Side-chain changes in a minibinder against bacterioferritin

The target was bacterioferritin, a bacterial iron-storage protein. Its site was a mostly helical surface bordered by loop residues, with nonpolar side chains lying among charged ones.

Target sequence: MKGSEAVIEALQNALTAELTAINQYFVHAEMFEDWGYTRIGNKIKMDSIDEMKHAEVLIERMLYFEAKPNVTKPLSVKIGDKPEEMLKNDLALEYEAVAHLNKCIKLATEEGDNGSRDLFLKLLNDEEGHVDWLEAQLDQIEQMGIQNYLLAQAKEEE

Starting binder, 64 residues: RMLTQDEAFRRTRRAAKEASGGTDNFSADVLHKGLEVEFFIYLRFRDGIGVTEEEIENQLEIFR

This is the structural model for those sequences.
């Protein structure tokens, strides 16, 4: 099926953001696991898998429009040096994703593309869940201090 | 010989880190190679096929 060039560009930009998040979250998850903070490491790894699911559905929509996804664009991955910085960098990516997806929803609506609008809305809801979790972690760090927070992350979730 | 999804992803990240001189400073080339293997793993587990140790090691040759 033919699609709006503007919506296809929005799908591509969303895909590039998802690929960036996949790599950033996987690297952070591995760093936490390497330090022995397995609880937080596993959670972030599961979030990276969620971003892979998002990338898949974006690619499928582009292919439905007979567009060729570009997966070779440069990725702006920002790896933190310390746990709090790593979470802040991840939260910054999620804020950018939320802002962009709201623009994508508006654009898809204006173009009369309700299928893409619905897809962008589903992704937005998932990213807002990621924002909520990340904000809660940073709030916990502020409330109990980084050492107490990390002590809780050094054990597997029961 | 079957790996869990988590084990397959850990091997992939380890290979990418080794290709980056043991650092987390990944080049664009290493990041894209990592995505290739990560998506291979994701799709295999999504489809219920899974990944063997031999299959992941073959995929990881792209880092060499």
């Amino acid at each position: 099926m033919k699609g709006s060039e503007a919506v296809i560009e929005a799908l591509q930009n969303a895909l590039t953001a998802e690929l960036t998040a996949i790599n950033q979250y996987f690297v952070h998850a591995e760093m936490f696991e390497d330090w022995g903070y397995t609880r937080i490491g596993n959670k972030i790894k599961m979030d990276s898998i969620d971003e892979m699911k998002h990338a898949e559905v974006l690619i499928e929509r582009m292919l439905y429009f007979e567009a060729k996804p570009n997966v070779t664009k440069p990725l702006s991955v920002k790896i933190g040096d310390k746990p709090e910085e790593m979470l802040k960098n991840d939260l910054a990516l999620e804020y950018e994703a939320v802002a962009h997806l709201n623009k994508c929803i508006k654009l898809a609506t204006e173009e009369g593309d309700n299928g893409s609008r619905d897809l962008f809305l589903k992704l937005l809801n998932d990213e807002e869940g990621h924002v909520d979790w990340l904000e809660a972690q940073l709030d916990q760090i502020e409330q109990m201090g980084i050492q107490n927070y990390l002590l809780a992350q050094a054990k597997e979730e029961e | 010989r079957m790996l869990t999804q988590d084990e397959a992803f850990r091997r992939t990240r380890r290979a990418a880190k080794e290709a980056s001189g043991g650092t987390d400073n990944f080049s664009a080339d290493v990041l894209h190679k990592g995505l290739e293997v990560e998506f291979f793993i994701y799709l295999r587990f999504r489809d219920g096929i899974g990944v063997t140790e031999e299959e992941i090691e073959n995929q990881l040759e792209i880092f060499r």

Nonpolar target residues at the site included L19, I22, F26, I49 and M52, and charged ones included E30, E33, K45 and E56. The binder met them with its first two helices and the loop between. All structures and effects on binding described here were computed, not measured in a laboratory.

In terms of predicted binding, F9->I was a large step backward from the starting design. F9, in the binder's first helix, had rested against target F26, I49 and M52. The variant could not be placed reliably, but the shorter, branched isoleucine probably could not cover this patch as a flat ring did.

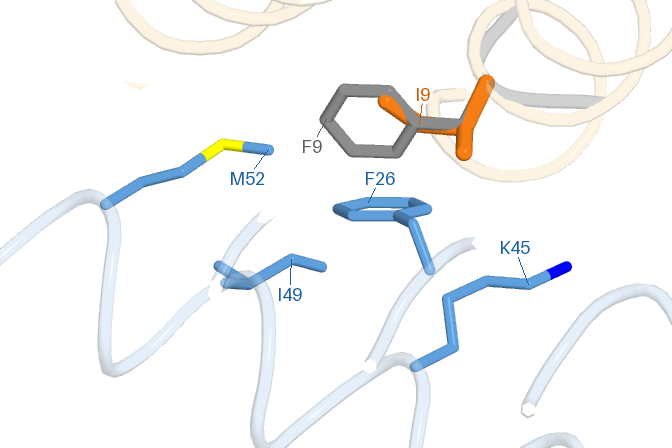
F9->I laid onto the earlier design's pose, with the old side chain gray, the new one orange and target F26, K45, I49 and M52 blue. Here and below, any dashes link polar atoms that lie close in one sampled model; only those that persist from model to model count as bonds in the text.

For R46->V, the computed verdict was strongly unfavorable. R46, in the binder's second helix, had lain against target E56 and formed a salt bridge with it. No trustworthy complex emerged with valine, which has neither the reach nor the charge for that pairing.

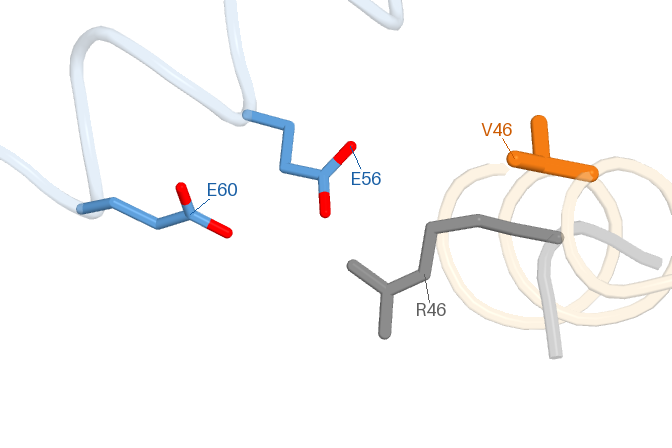
R46->V with target E56 and E60.

Variant H32->Y showed a loss in predicted affinity. In the second helix, binder H32 had touched target loop residues T72 and L75 and hydrogen-bonded to the backbone of K73. Tyrosine's placement was uncertain, though its longer side chain may have been unable to reproduce that bond.

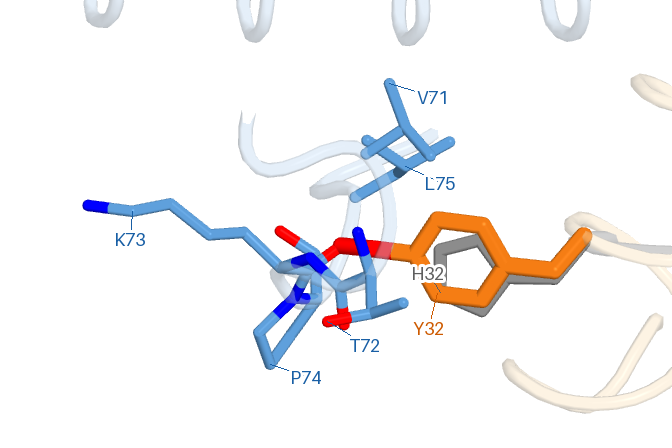
H32->Y beside target V71, T72, K73, P74 and L75.

The binder loop change F26->Y was predicted to leave binding about the same. Either ring leaned on target V27, suggesting that the added hydroxyl offered little. Contacts from binder D24 to target M31 and from binder H32 to target L75 dropped away without evident cost. The change was not kept.

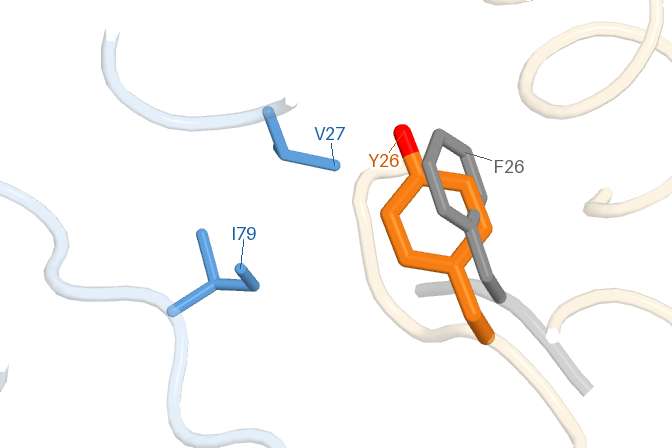
Binder F26->Y with target V27 and I79.

With L43->N, the modelled association deteriorated sharply. Binder L43, in the second helix, had only grazed target E56, and the variant had no dependable placement, so contacts did not explain the result. Asparagine is a poorer helix former than leucine and may have unsettled the binder itself.

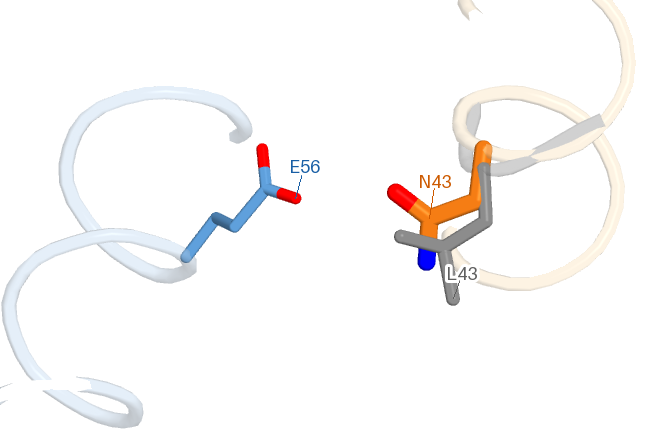
L43->N near target E56.

The prediction for R10->E was much weaker binding. R10, in the binder's first helix, had formed a salt bridge with target E33 while sitting near the positive K45. Glutamate might have suited that lysine, but the complex became uncertain, plausibly because attraction to E33 had turned into repulsion.

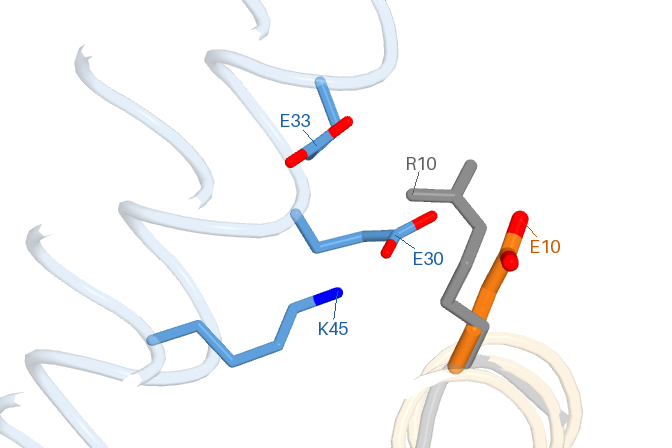
R10->E laid onto the earlier pose, with target E30, E33 and K45.

In computed binding, Y42->H fell far behind the starting design, still the best design so far. From the second helix, binder Y42 had pressed against target M52, K53 and E56 and hydrogen-bonded to E56. Histidine gave no reliable arrangement and was probably too short to supply both the packing and the bond.

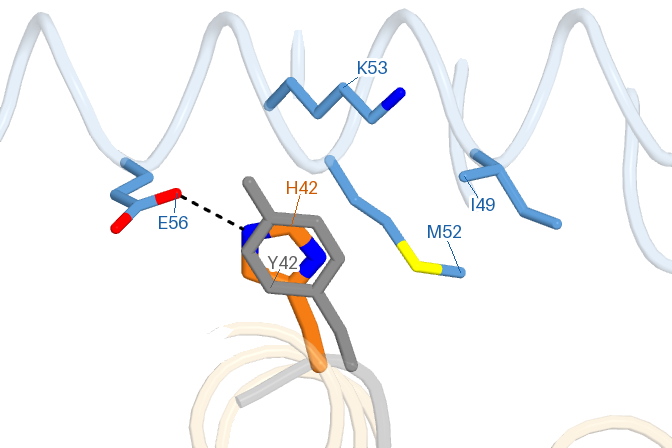
Y42->H among target I49, M52, K53 and E56.

Looking at R46->Y, the predicted verdict was very unfavorable. The change removed the binder's charged partner for target E56, and the new contacts could not be established. With both valine and the much larger tyrosine faring badly, bulk seemed no substitute for positive charge.

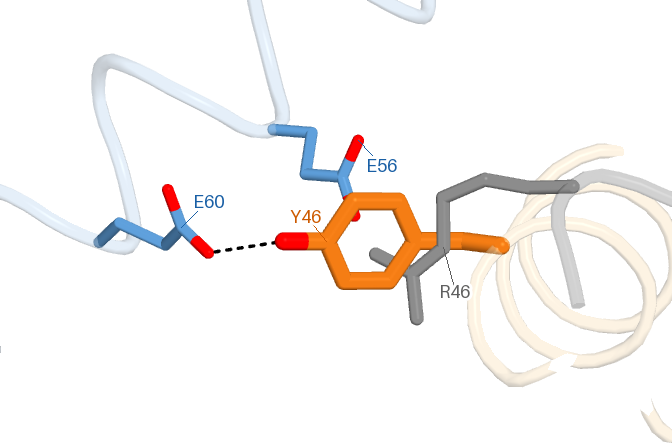
R46->Y with target E56 and E60.

Variant Q5->I brought essentially no change in predicted affinity and was set aside. Binder Q5, in the first helix, had only brushed target I49, and isoleucine made no lasting contact, as might be expected at the edge of an interface. Binder R46 also lost its packing against target E56, with no apparent penalty.

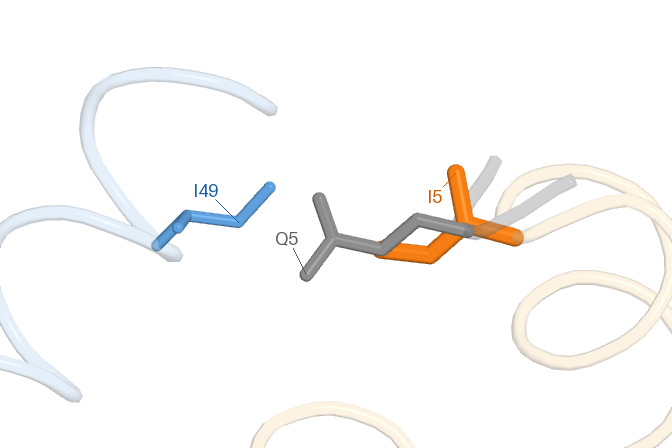
Q5->I near target I49.

L31->Y was predicted to weaken binding greatly. Binder L31, in the second helix, had nestled against target N23 and V77, with its backbone hydrogen-bonded to N23. The variant's position was unresolved, but a bulky ring could have crowded this close approach.

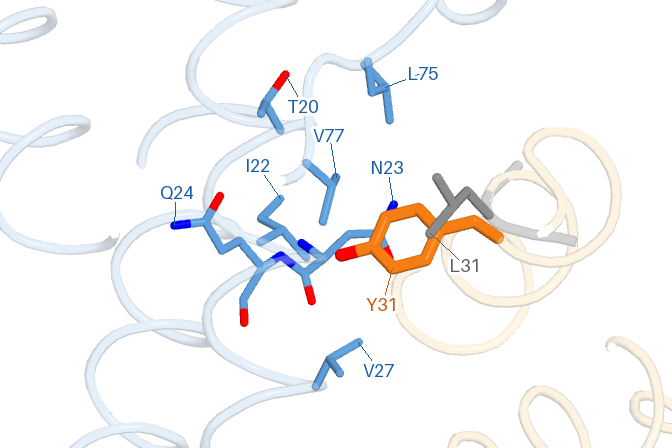
L31->Y laid onto the earlier pose, with target residues including I22, N23, L75 and V77.

With L43->Q, association seemed to deteriorate in the model. Binder L43 had little to lose in its glancing contact with target E56, and no reliable complex showed what glutamine did. Both polar replacements had now lost ground, hinting that leucine supported the binder's fold. Glutamine's better tolerance of helices might account for its smaller loss.

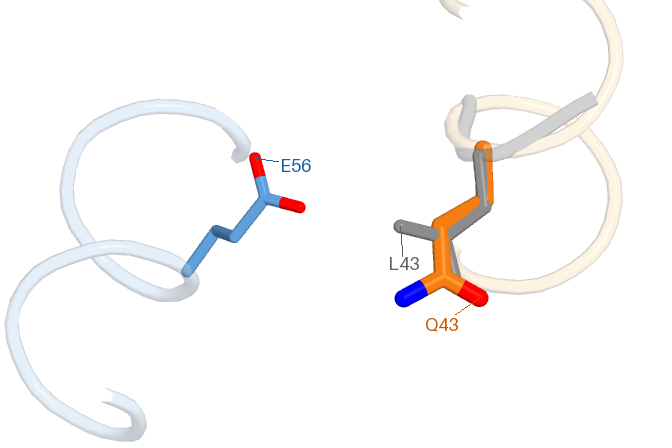
L43->Q near target E56.

The takeaway for L31->S was a steep fall in predicted binding. Serine could in principle keep the backbone bond to target N23, but it offered little to replace leucine's packing against N23 and V77, and its placement was uncertain. Taken with tyrosine, it suggested that this binder position needed a medium-sized nonpolar side chain.

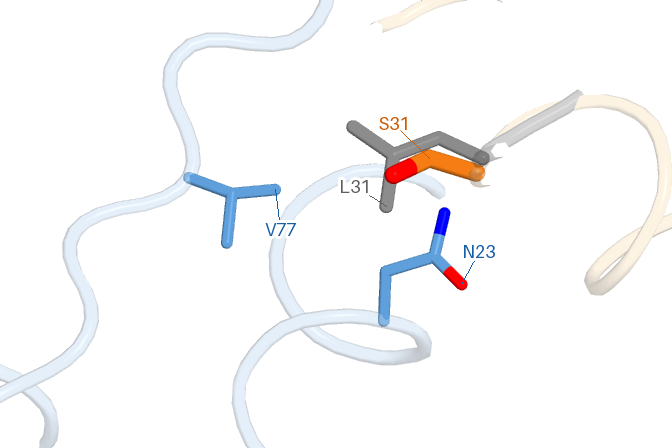
L31->S laid onto the earlier pose, with target N23 and V77.

For modelled binding, R10->Y was a major setback relative to the best design so far. Tyrosine could not replace the binder's salt bridge to target E33, and no convincing complex formed. Since a neutral ring and an acid both did badly here, the missing positive charge was the likeliest shared cause.

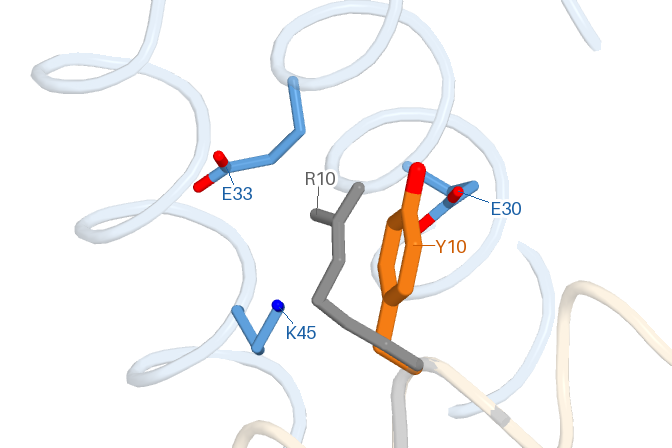
R10->Y laid onto the earlier pose, with target E30, E33 and K45.

On F9->M, the computed verdict was heavily unfavorable. Methionine kept the binder position nonpolar, yet could not be placed with confidence against target F26, I49 and M52. As with isoleucine, hydrophobicity alone seemed insufficient without phenylalanine's broad, rigid ring.

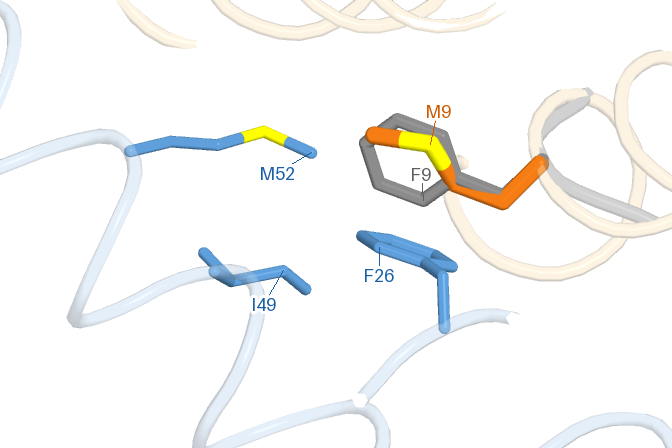
F9->M laid onto the earlier pose, with target F26, I49 and M52.

Variant R13->Y showed a large gain in predicted affinity. In the first helix, binder R13 had lain across target F26, V27 and E30 without forming a salt bridge. Tyrosine kept the contacts with F26 and E30, and binder T12 now reached target F26 too, while binder R46 lost its packing against E56. An aromatic ring probably suited this partly nonpolar surface better than a flexible, charged chain. This variant became the best design so far.

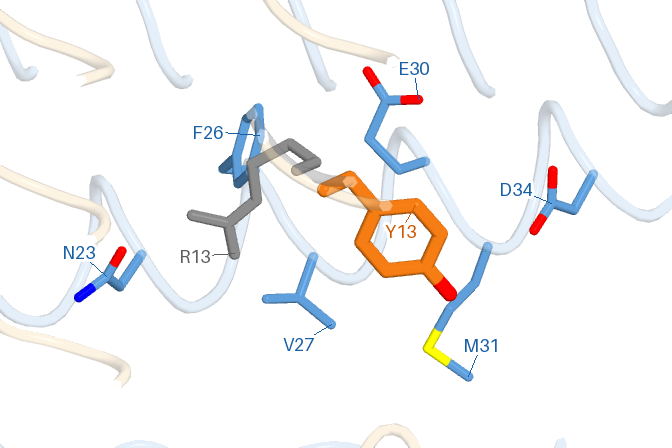
R13->Y with target N23, F26, V27, E30, M31 and D34.

Added to that design, E38->L was predicted to strengthen binding. Binder E38, in the second helix, touched only target F26 at this stage, whereas leucine met both F26 and M52. It likely matched these oily side chains while avoiding the cost of stripping water from a charged group. The change was carried forward with R13->Y.

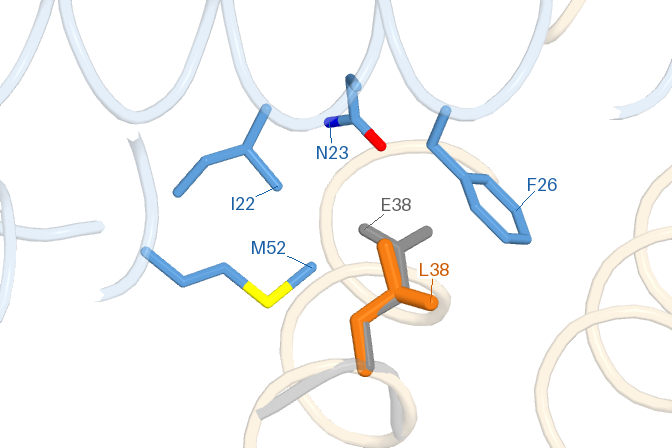
E38->L with target I22, N23, F26 and M52.

With D24->N, modelled association held at about the level of the best design so far. Aspartate and asparagine both rested on target M31 from the binder's loop, so the charge appeared to matter little. The change was not adopted.

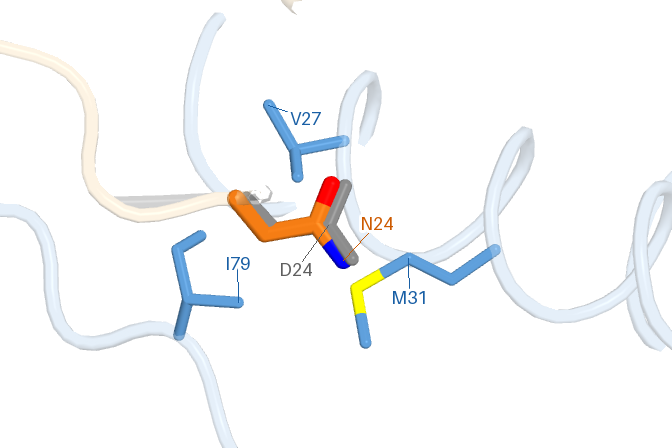
D24->N with target V27, M31 and I79.

The takeaway for I56->L was that predicted binding held steady. Neither side chain, in the binder's third helix, made persistent contact with the target, and so similar a replacement presumably left the fold intact. I56 was retained.

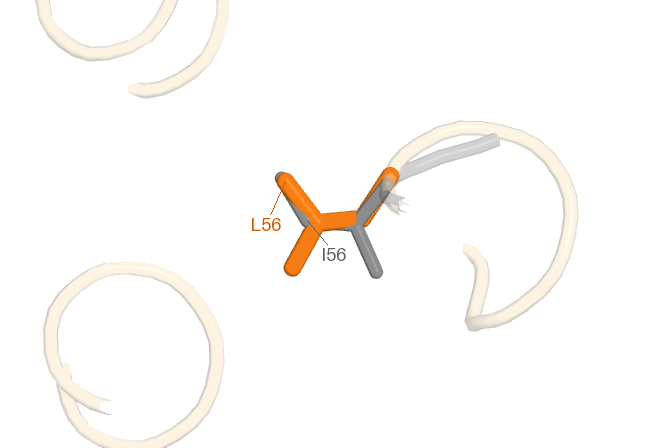
I56->L, with no target residue close enough to be drawn.

The best design overall was R13->Y/E38->L. It was predicted to bind far better than the start, and its interface was modelled with confidence.

Final sequence: RMLTQDEAFRRTYRAAKEASGGTDNFSADVLHKGLEVLFFIYLRFRDGIGVTEEEIENQLEIFR

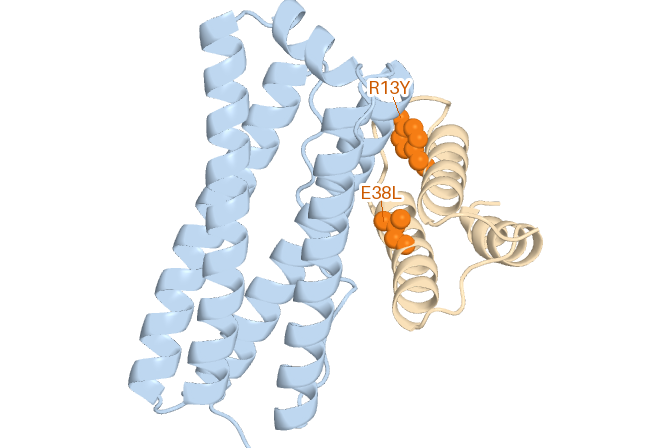
The whole final complex, with the target pale blue, the binder pale orange and the side chains of R13->Y/E38->L as orange spheres.

The predictions favored a binder that covered the target's nonpolar patch around F26 and M52 with well-fitted side chains: phenylalanine at binder position 9, tyrosine at 13 and leucine at 38. Binder L35 and F39 covered target L19 and I22, although neither was varied. Toward target N23 and the nearby loop, the preferred binder residues were leucine at 31 and a hydrogen-bonding histidine at 32.

The target's acidic residues called for polar partners. Binder Y42 and R46 both engaged target E56, and binder R10 paired with target E33 at the start and with E30 and D34 in the final model. The predictions argued against removing those arginines, shrinking Y42, giving up the ring at 9, making 31 much larger or smaller, or putting a polar amide at 43. The changes tried at binder positions 5, 24, 26 and 56 made little difference. Overall, they favored keeping charges that formed salt bridges and replacing those that merely lay against the central nonpolar patch.